Researcher: The target is a CENP-V/GFA domain-containing protein from Lactobacillales.

Target sequence: MNTYHCSCLCKAISFSVSLKNLSIEVCHCSMCRKMMGSSGFLGMECVGGITLTENAALHIYHSSDSGQRGFCQCCGTSLFYYFVPENKFFIPAGVIDDLPEEKVSMTAEIYYDNKPCYYEYVGETKKFTEADFQ

Starting minibinder: GSEEEEKEILEQLEKIIEEKLSSEKVKEAFKELAKKMVKADDEEAYKLQYKFYKERKGELAQQKLSVLLLVYIQLNTAKNQ

Folding the sequences together gives this model.
């Protein structure tokens, strides 16, 4: 069983996803830090697409040639990142309402060379830099 | 899916296309794509929309390309109901 239920803060948007695993990969790139507002993007990779239940407030921002970001236009909650070239959705862990938090682990941090000094995540993660993606 | 399911799904996709786009020429292109996507399996539907995206990302405004993802998400939603 790997189907999970997600919602924005105001509940105008709800959807369900299947997760590839219970691992969080944190992205510290500048776009992710700006979209999330304070820290990296603690993302969880889906298997397949998302299944909308309520979608009236969903807005999609075309952030780059390869990325599109869904958010609630009513409350501003960031809901997903879609990586177009590989057909992959990533969900911020915080919007997954029934996530079994005790079973989730943070396993990797990407764009680690762009992480600011003022935060640090506890535990050991595999760290990748911008050069690892060129 | 059955022919009835495919017709219902197509109607949902066409509703989004009519609501979010204004140019009749652009609407017809999206509707032609939707007809193919409804009949396709998951992998082929992705390939169809990705090809459409690549062909038009230099011609269409970013907001219109975002409608493509919305149509694709709705297809997945409808097929999972």
């Amino acid at each position: 069983m790997n189907t999970y239920h997600c919602s924005c803060l105001c509940k105008a948007i709800s959807f369900s996803v299947s997760l590839k695993n219970l691992s969080i990969e944190v992205c510290h790139c500048s776009m992710c830090r700006k979209m999330m507002g304070s820290s990296g993007f603690l993302g969880m990779e889906c298997v397949g697409g998302i299944t909308l239940t309520e979608n009236a407030a969903l807005h999609i921002y075309h952030s780059s040639d390869s990325g599109q970001r869904g958010f609630c236009q009513c409350c501003g909650t960031s809901l997903f990142y879609y990586f177009v070239p590989e057909n992959k959705f990533f969900i911020p862990a915080g919007v997954i309402d029934d996530l079994p938090e005790e079973k989730v682990s943070m396993t990797a941090e990407i764009y680690y060379d762009n992480k600011p000094c003022y935060y640090e995540y506890v535990g050991e993660t595999k760290k990748f830099t911008e050069a690892d993606f060129q | 899916g059955s022919e009835e399911e495919e017709k219902e799904i197509l109607e949902q996709l066409e509703k989004i296309i009519e609501e979010k786009l204004s140019s009749e020429k652009v609407k017809e292109a999206f509707k032609e794509l939707a007809k193919k996507m409804v009949k396709a399996d998951d992998e082929e539907a992705y390939k169809l929309q990705y090809k459409f995206y690549k062909e038009r990302k230099g011609e269409l405004a970013q907001q219109k390309l975002s409608v493509l993802l919305l149509v694709y998400i709705q297809l997945n939603t409808a097929k999972n109901q």

Modeller: All the structures and binding outcomes here are computed predictions rather than measurements.

Researcher: Does Q62N weaken or strengthen the binder's grip?

Modeller: It greatly weakens the predicted grip. Binder Q62, in helix 4, rests against target H62. Asparagine keeps the amide but is a carbon shorter, so it may not reach, although the design has no reliable pose to confirm that. The starting sequence remains our template, the best design so far.

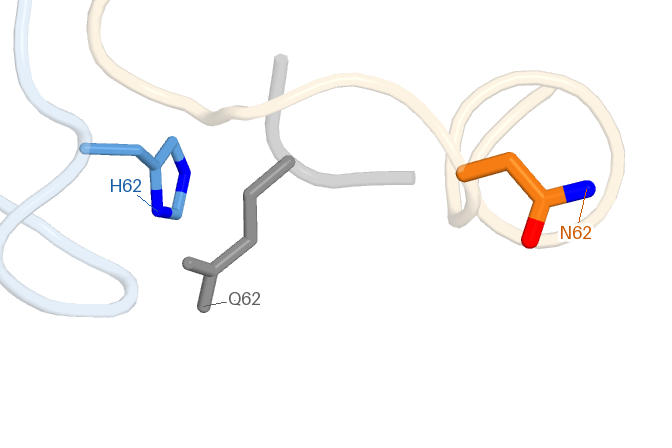
Q62N overlaid on the template's pose near target H62, with the old side chain gray, the new one orange and the target residue blue. Here and below, any dashes link polar atoms that lie close in one sampled model; some don't hold up in repeat predictions, and the text doesn't count them.

Researcher: Any binding benefit from S66G?

Modeller: Yes, a predicted benefit, and this becomes the template. Binder S66, in helix 4, touches target I60 and hydrogen-bonds to its backbone. Glycine only grazes target I60 and Q68, but binder L65 now meets target H62 and forms a backbone hydrogen bond to Q68. Removing the side chain may let the helix settle better.

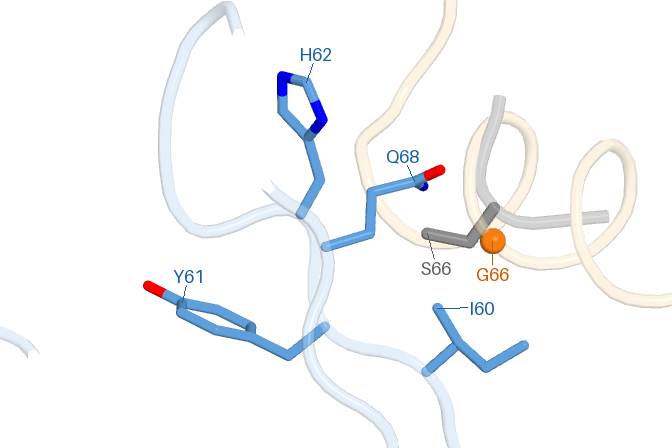
S66G with target I60, Y61, H62 and Q68.

Researcher: How does Y46S+Y72L compare with the template?

Modeller: It probably underperforms by a wide margin. Both binder tyrosines lean on target N87. Y72 also hydrogen-bonds to it, while Y46 bonds to the backbone of target V84 and P85. Neither replacement offers a hydroxyl with that reach, but the design cannot be placed confidently, and neither substitution can be singled out.

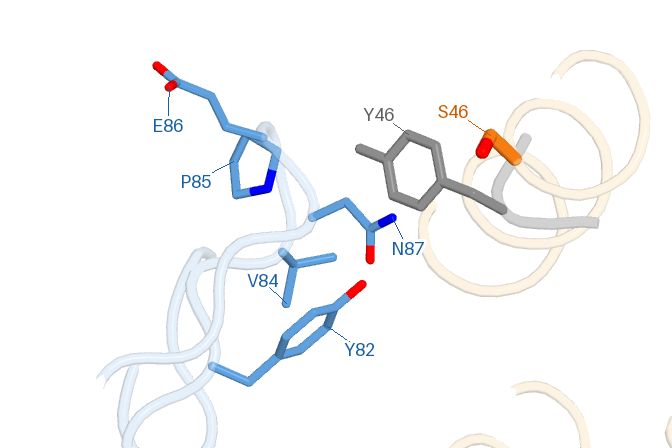
Y46S overlaid on the template's pose, with target Y82, V84, P85 and N87.

Researcher: Does binding rise after Q49F?

Modeller: Yes, predicted binding rises, and F49 joins the template. In helix 3, binder Q49 hydrogen-bonds to target Y82, whereas phenylalanine lies against Y82 and V84. That aromatic and aliphatic patch seems to prefer a nonpolar ring to an amide.

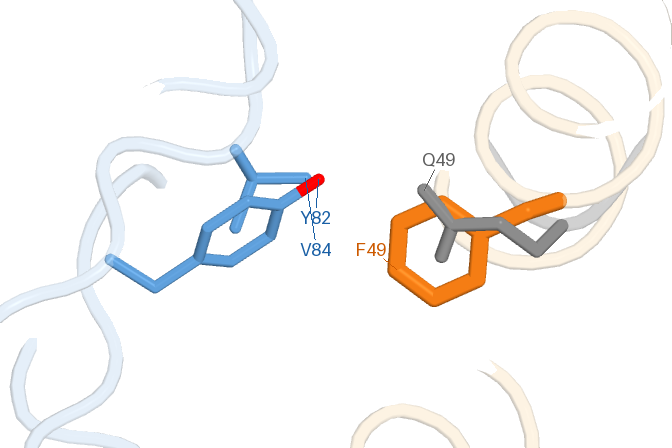
Q49F beside target Y82 and V84.

Researcher: What happens when the binder carries Y46M?

Modeller: Predicted binding deteriorates sharply. Methionine still touches target N87 from helix 3, but has no hydroxyl to bond with the backbone of V84 and P85. Binder F49 also loses target V84. Hydrophobic contact alone appears insufficient at this loop.

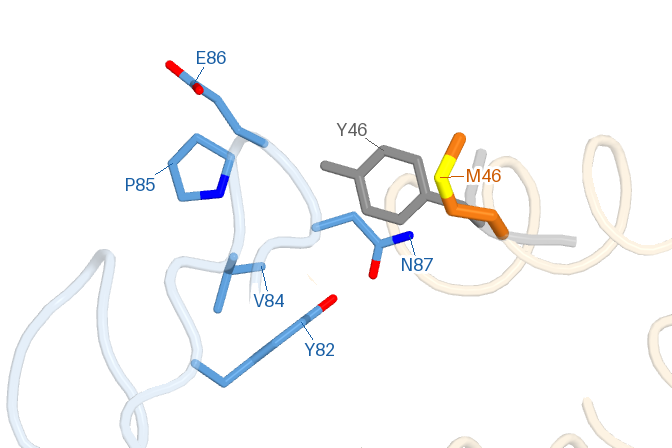
Y46M with target Y82, V84, P85, E86 and N87.

Researcher: How should Y50S affect complex formation?

Modeller: Complex formation is predicted to be strongly disfavoured. Binder Y50, in helix 3, covers target V84 and P85. Serine is probably too small and polar for that surface, though no dependable pose emerges.

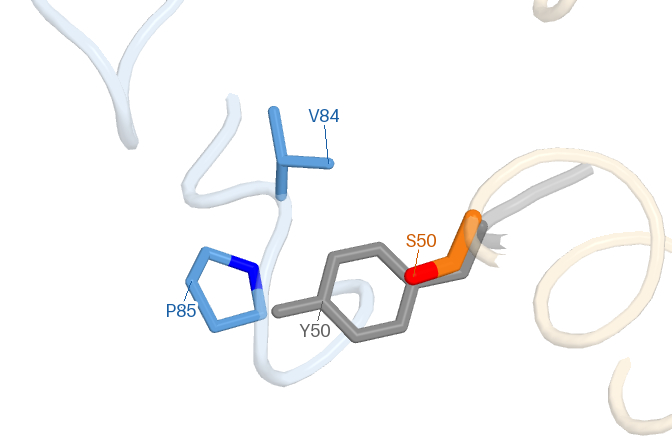
Y50S overlaid on the template's pose beside target V84 and P85.

Researcher: Does L65F+L69F tighten or loosen the grip?

Modeller: It loosens the modelled grip drastically. In helix 4, binder L65 lies against target H62, and L69 nestles among target I60, Q68, F80 and Y82. The larger rings may crowd this face, but without a trustworthy pose the cause stays open.

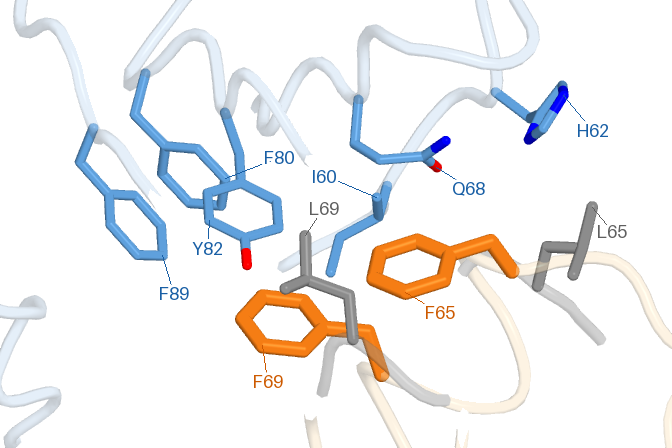
L65F+L69F with target I60, H62, Q68, F80, Y82 and F89.

Researcher: Is there any benefit from L70F+N76Q?

Modeller: None, it's a predicted liability. Binder L70 only skims the target from helix 4, and phenylalanine sits more fully on target N55, L58 and I60. However, the longer Q76 loses the hydrogen bond from binder N76 to target I50's backbone, and binder F49 leaves target V84. Those losses may outweigh the added packing.

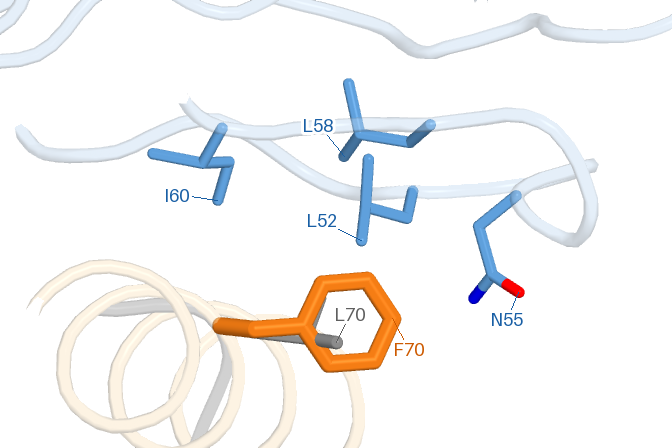
L70F with target L52, N55, L58 and I60.

Researcher: Evaluate Y53L+G66N against the template.

Modeller: It probably falls far short. Binder Y53, in helix 3, spans target H62 and V84 and hydrogen-bonds to D65's backbone; leucine keeps only V84. Binder N66 adds hydrogen bonds to target H59 and I60, and binder K57 gains a salt bridge to target D65. Yet binder L65 and N80 lose their hydrogen bonds, and either substitution could be responsible.

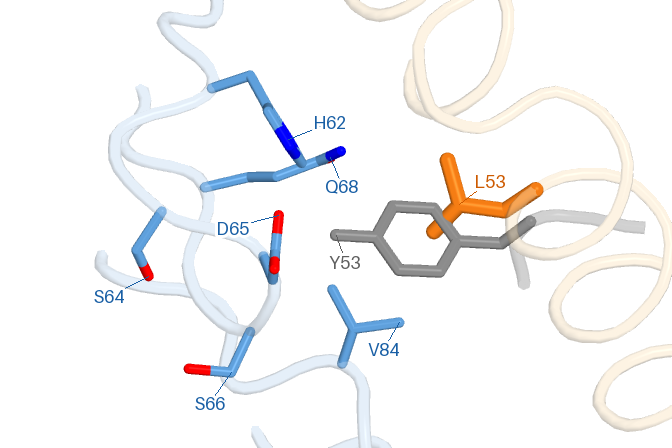
Y53L with target H62, D65, Q68 and V84.

Researcher: Does binding go up with Y53I+T77F?

Modeller: No, it is predicted to fall steeply. Binder I53 merely brushes target V84. In helix 4, binder T77 touches target T51 and L52 and hydrogen-bonds to L52's backbone; phenylalanine keeps only T51, and binder N80 loses its bond to that residue. Both substitutions remove a hydroxyl that engages target backbone, which may explain the drop.

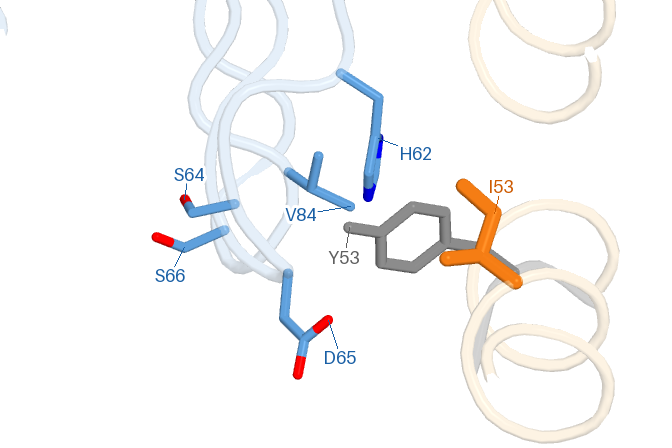
Y53I with target H62, S64, D65, S66 and V84.

Researcher: What happens with L69F alone?

Modeller: Binding is expected to deteriorate severely, so this substitution is harmful even without L65F. The ring retains target I60, Q68 and Y82 but exchanges F80 for V84. Binder F49 loses target V84, and binder L65 loses its bond to target Q68. A flat ring apparently fits this pocket less well than branched leucine.

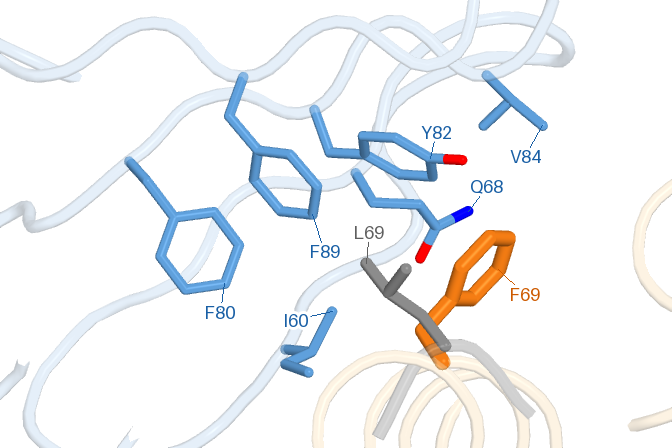
L69F among target I60, Q68, F80, Y82, V84 and F89.

Researcher: Predict the effect of G66W+T77N on complex formation.

Modeller: It is predicted to be heavily disfavoured. Binder W66 lies on target H59 and I60, while binder N77 hydrogen-bonds to the backbone of target I50 and L52. Packing against target L52 is lost, as is binder N80's bond to target T51. These contacts don't readily explain so large a fall, though tryptophan's bulk may disturb how the helix sits.

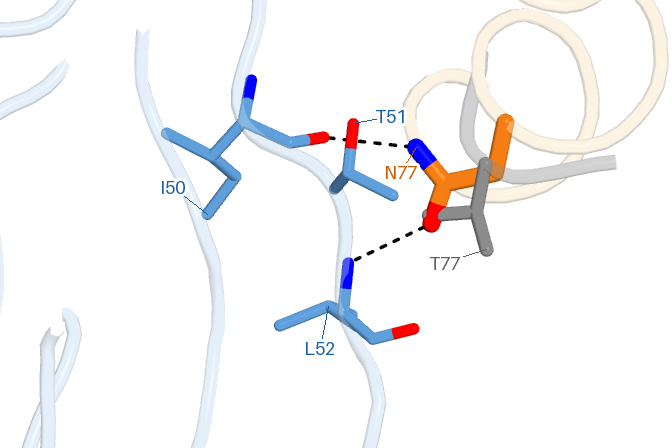
T77N beside target I50, T51 and L52.

Researcher: Is the grip stronger or weaker with I73W+T77Y?

Modeller: Much weaker, by prediction. Binder I73, in helix 4, occupies a hydrophobic patch formed by target I50, L52, F80 and F89, with binder T77 one turn along. Large aromatics may overfill this region, but the design's placement is too uncertain to tell.

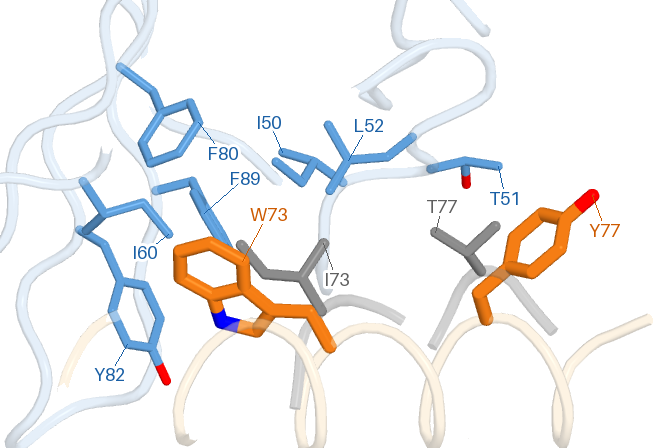
I73W+T77Y with target I50, T51, L52, F80 and F89.

Researcher: Any gain from K57L+Q63E?

Modeller: No predicted benefit and no harm, so the template stays. Binder K57 hardly reaches target D65, while leucine makes contact, as does the side chain of binder Y53. Binder position 63 has no lasting contact either way. Both sites seem peripheral.

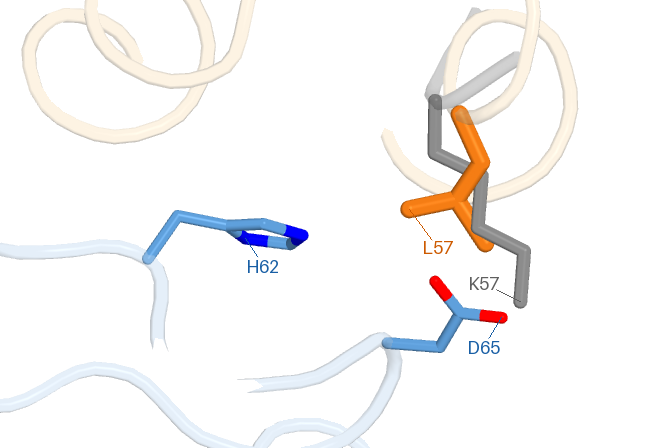
K57L near target H62 and D65.

Researcher: How does I73S measure up to the template?

Modeller: It probably underperforms badly. No reliable pose is available, but a small polar serine would presumably leave target I50, L52, F80 and F89 without the nonpolar partner that isoleucine provides.

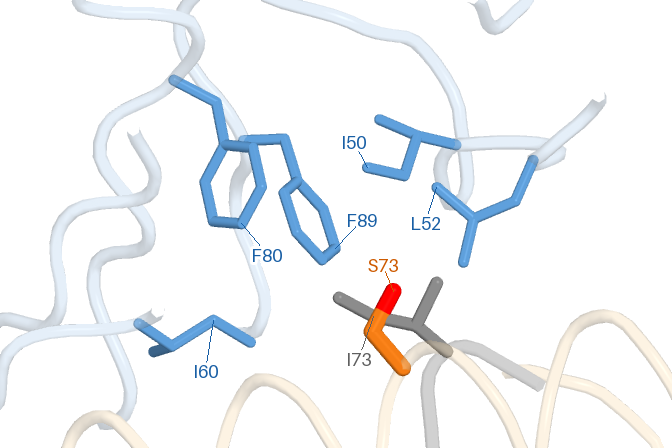
I73S overlaid on the template's pose, with target I50, L52, I60, F80 and F89.

Researcher: Does binding rise after Q62I+L69M?

Modeller: No, predicted binding falls. Binder I62 keeps target H62 and adds Y61, while binder M69 swaps target F80 for F89. Binder L65 also loses its bond to target Q68. Losing F80 and that bond echoes L69F, which suggests methionine contributes, although the pair doesn't isolate it.

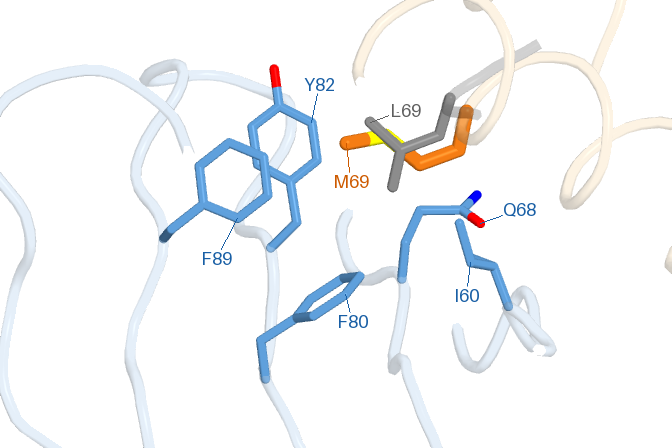
L69M among target I60, Q68, F80, Y82 and F89.

Researcher: What happens to binding with A61S+L65H?

Modeller: Predicted binding improves, and this becomes the template. Binder position 61, in a loop, has no steady target contact before or after. Like leucine, binder H65 rests on target H62 and bonds through its backbone to Q68, while binder F49 loses target V84. The contacts don't explain the gain, and neither substitution can take sole credit.

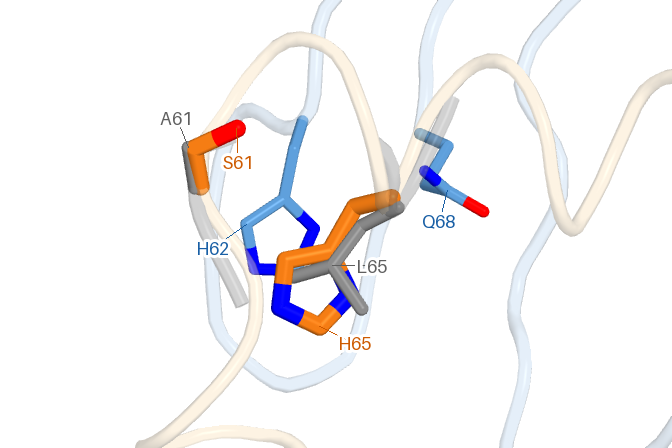
A61S+L65H with target H62 and Q68.

Researcher: Which design is best overall?

Modeller: The one carrying Q49F+A61S+L65H+S66G. It is predicted to bind far better than the start, with a confidently modelled interface.

Its sequence: GSEEEEKEILEQLEKIIEEKLSSEKVKEAFKELAKKMVKADDEEAYKLFYKFYKERKGELSQQKHGVLLLVYIQLNTAKNQ

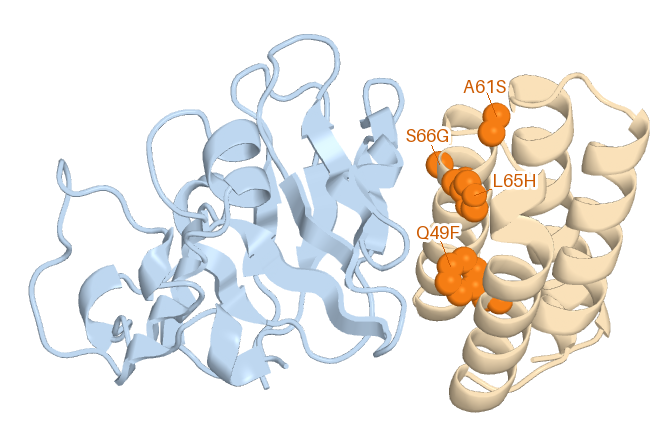
The whole final complex, with the target pale blue, the binder pale orange and side chains that differ from the start as orange spheres.

Researcher: What does this target want from a binder?

Modeller: The predictions favour an aromatic face on helix 3. Binder Y46 and Y53 combine packing with hydrogen bonds to target loop backbone, while F49 and Y50 cover target Y82, V84 and P85.

On helix 4, they favour branched, nonpolar L69 and I73 against the hydrophobic surface around target F80. Polar contacts flank that core: binder Q62 meets target H62, and binder Y72, N76, T77 and N80 hydrogen-bond to target N87, I50, L52 and T51, respectively. Glycine is preferred to serine at binder position 66, and S61 with H65 is favoured as a pair.

The predictions argue against shortening binder Q62, replacing Y46 with methionine, shrinking Y50 or I73 to serine, or putting phenylalanine at 69. Bulky residues at 66, 73 and 77 also look risky, though that evidence comes only from paired substitutions.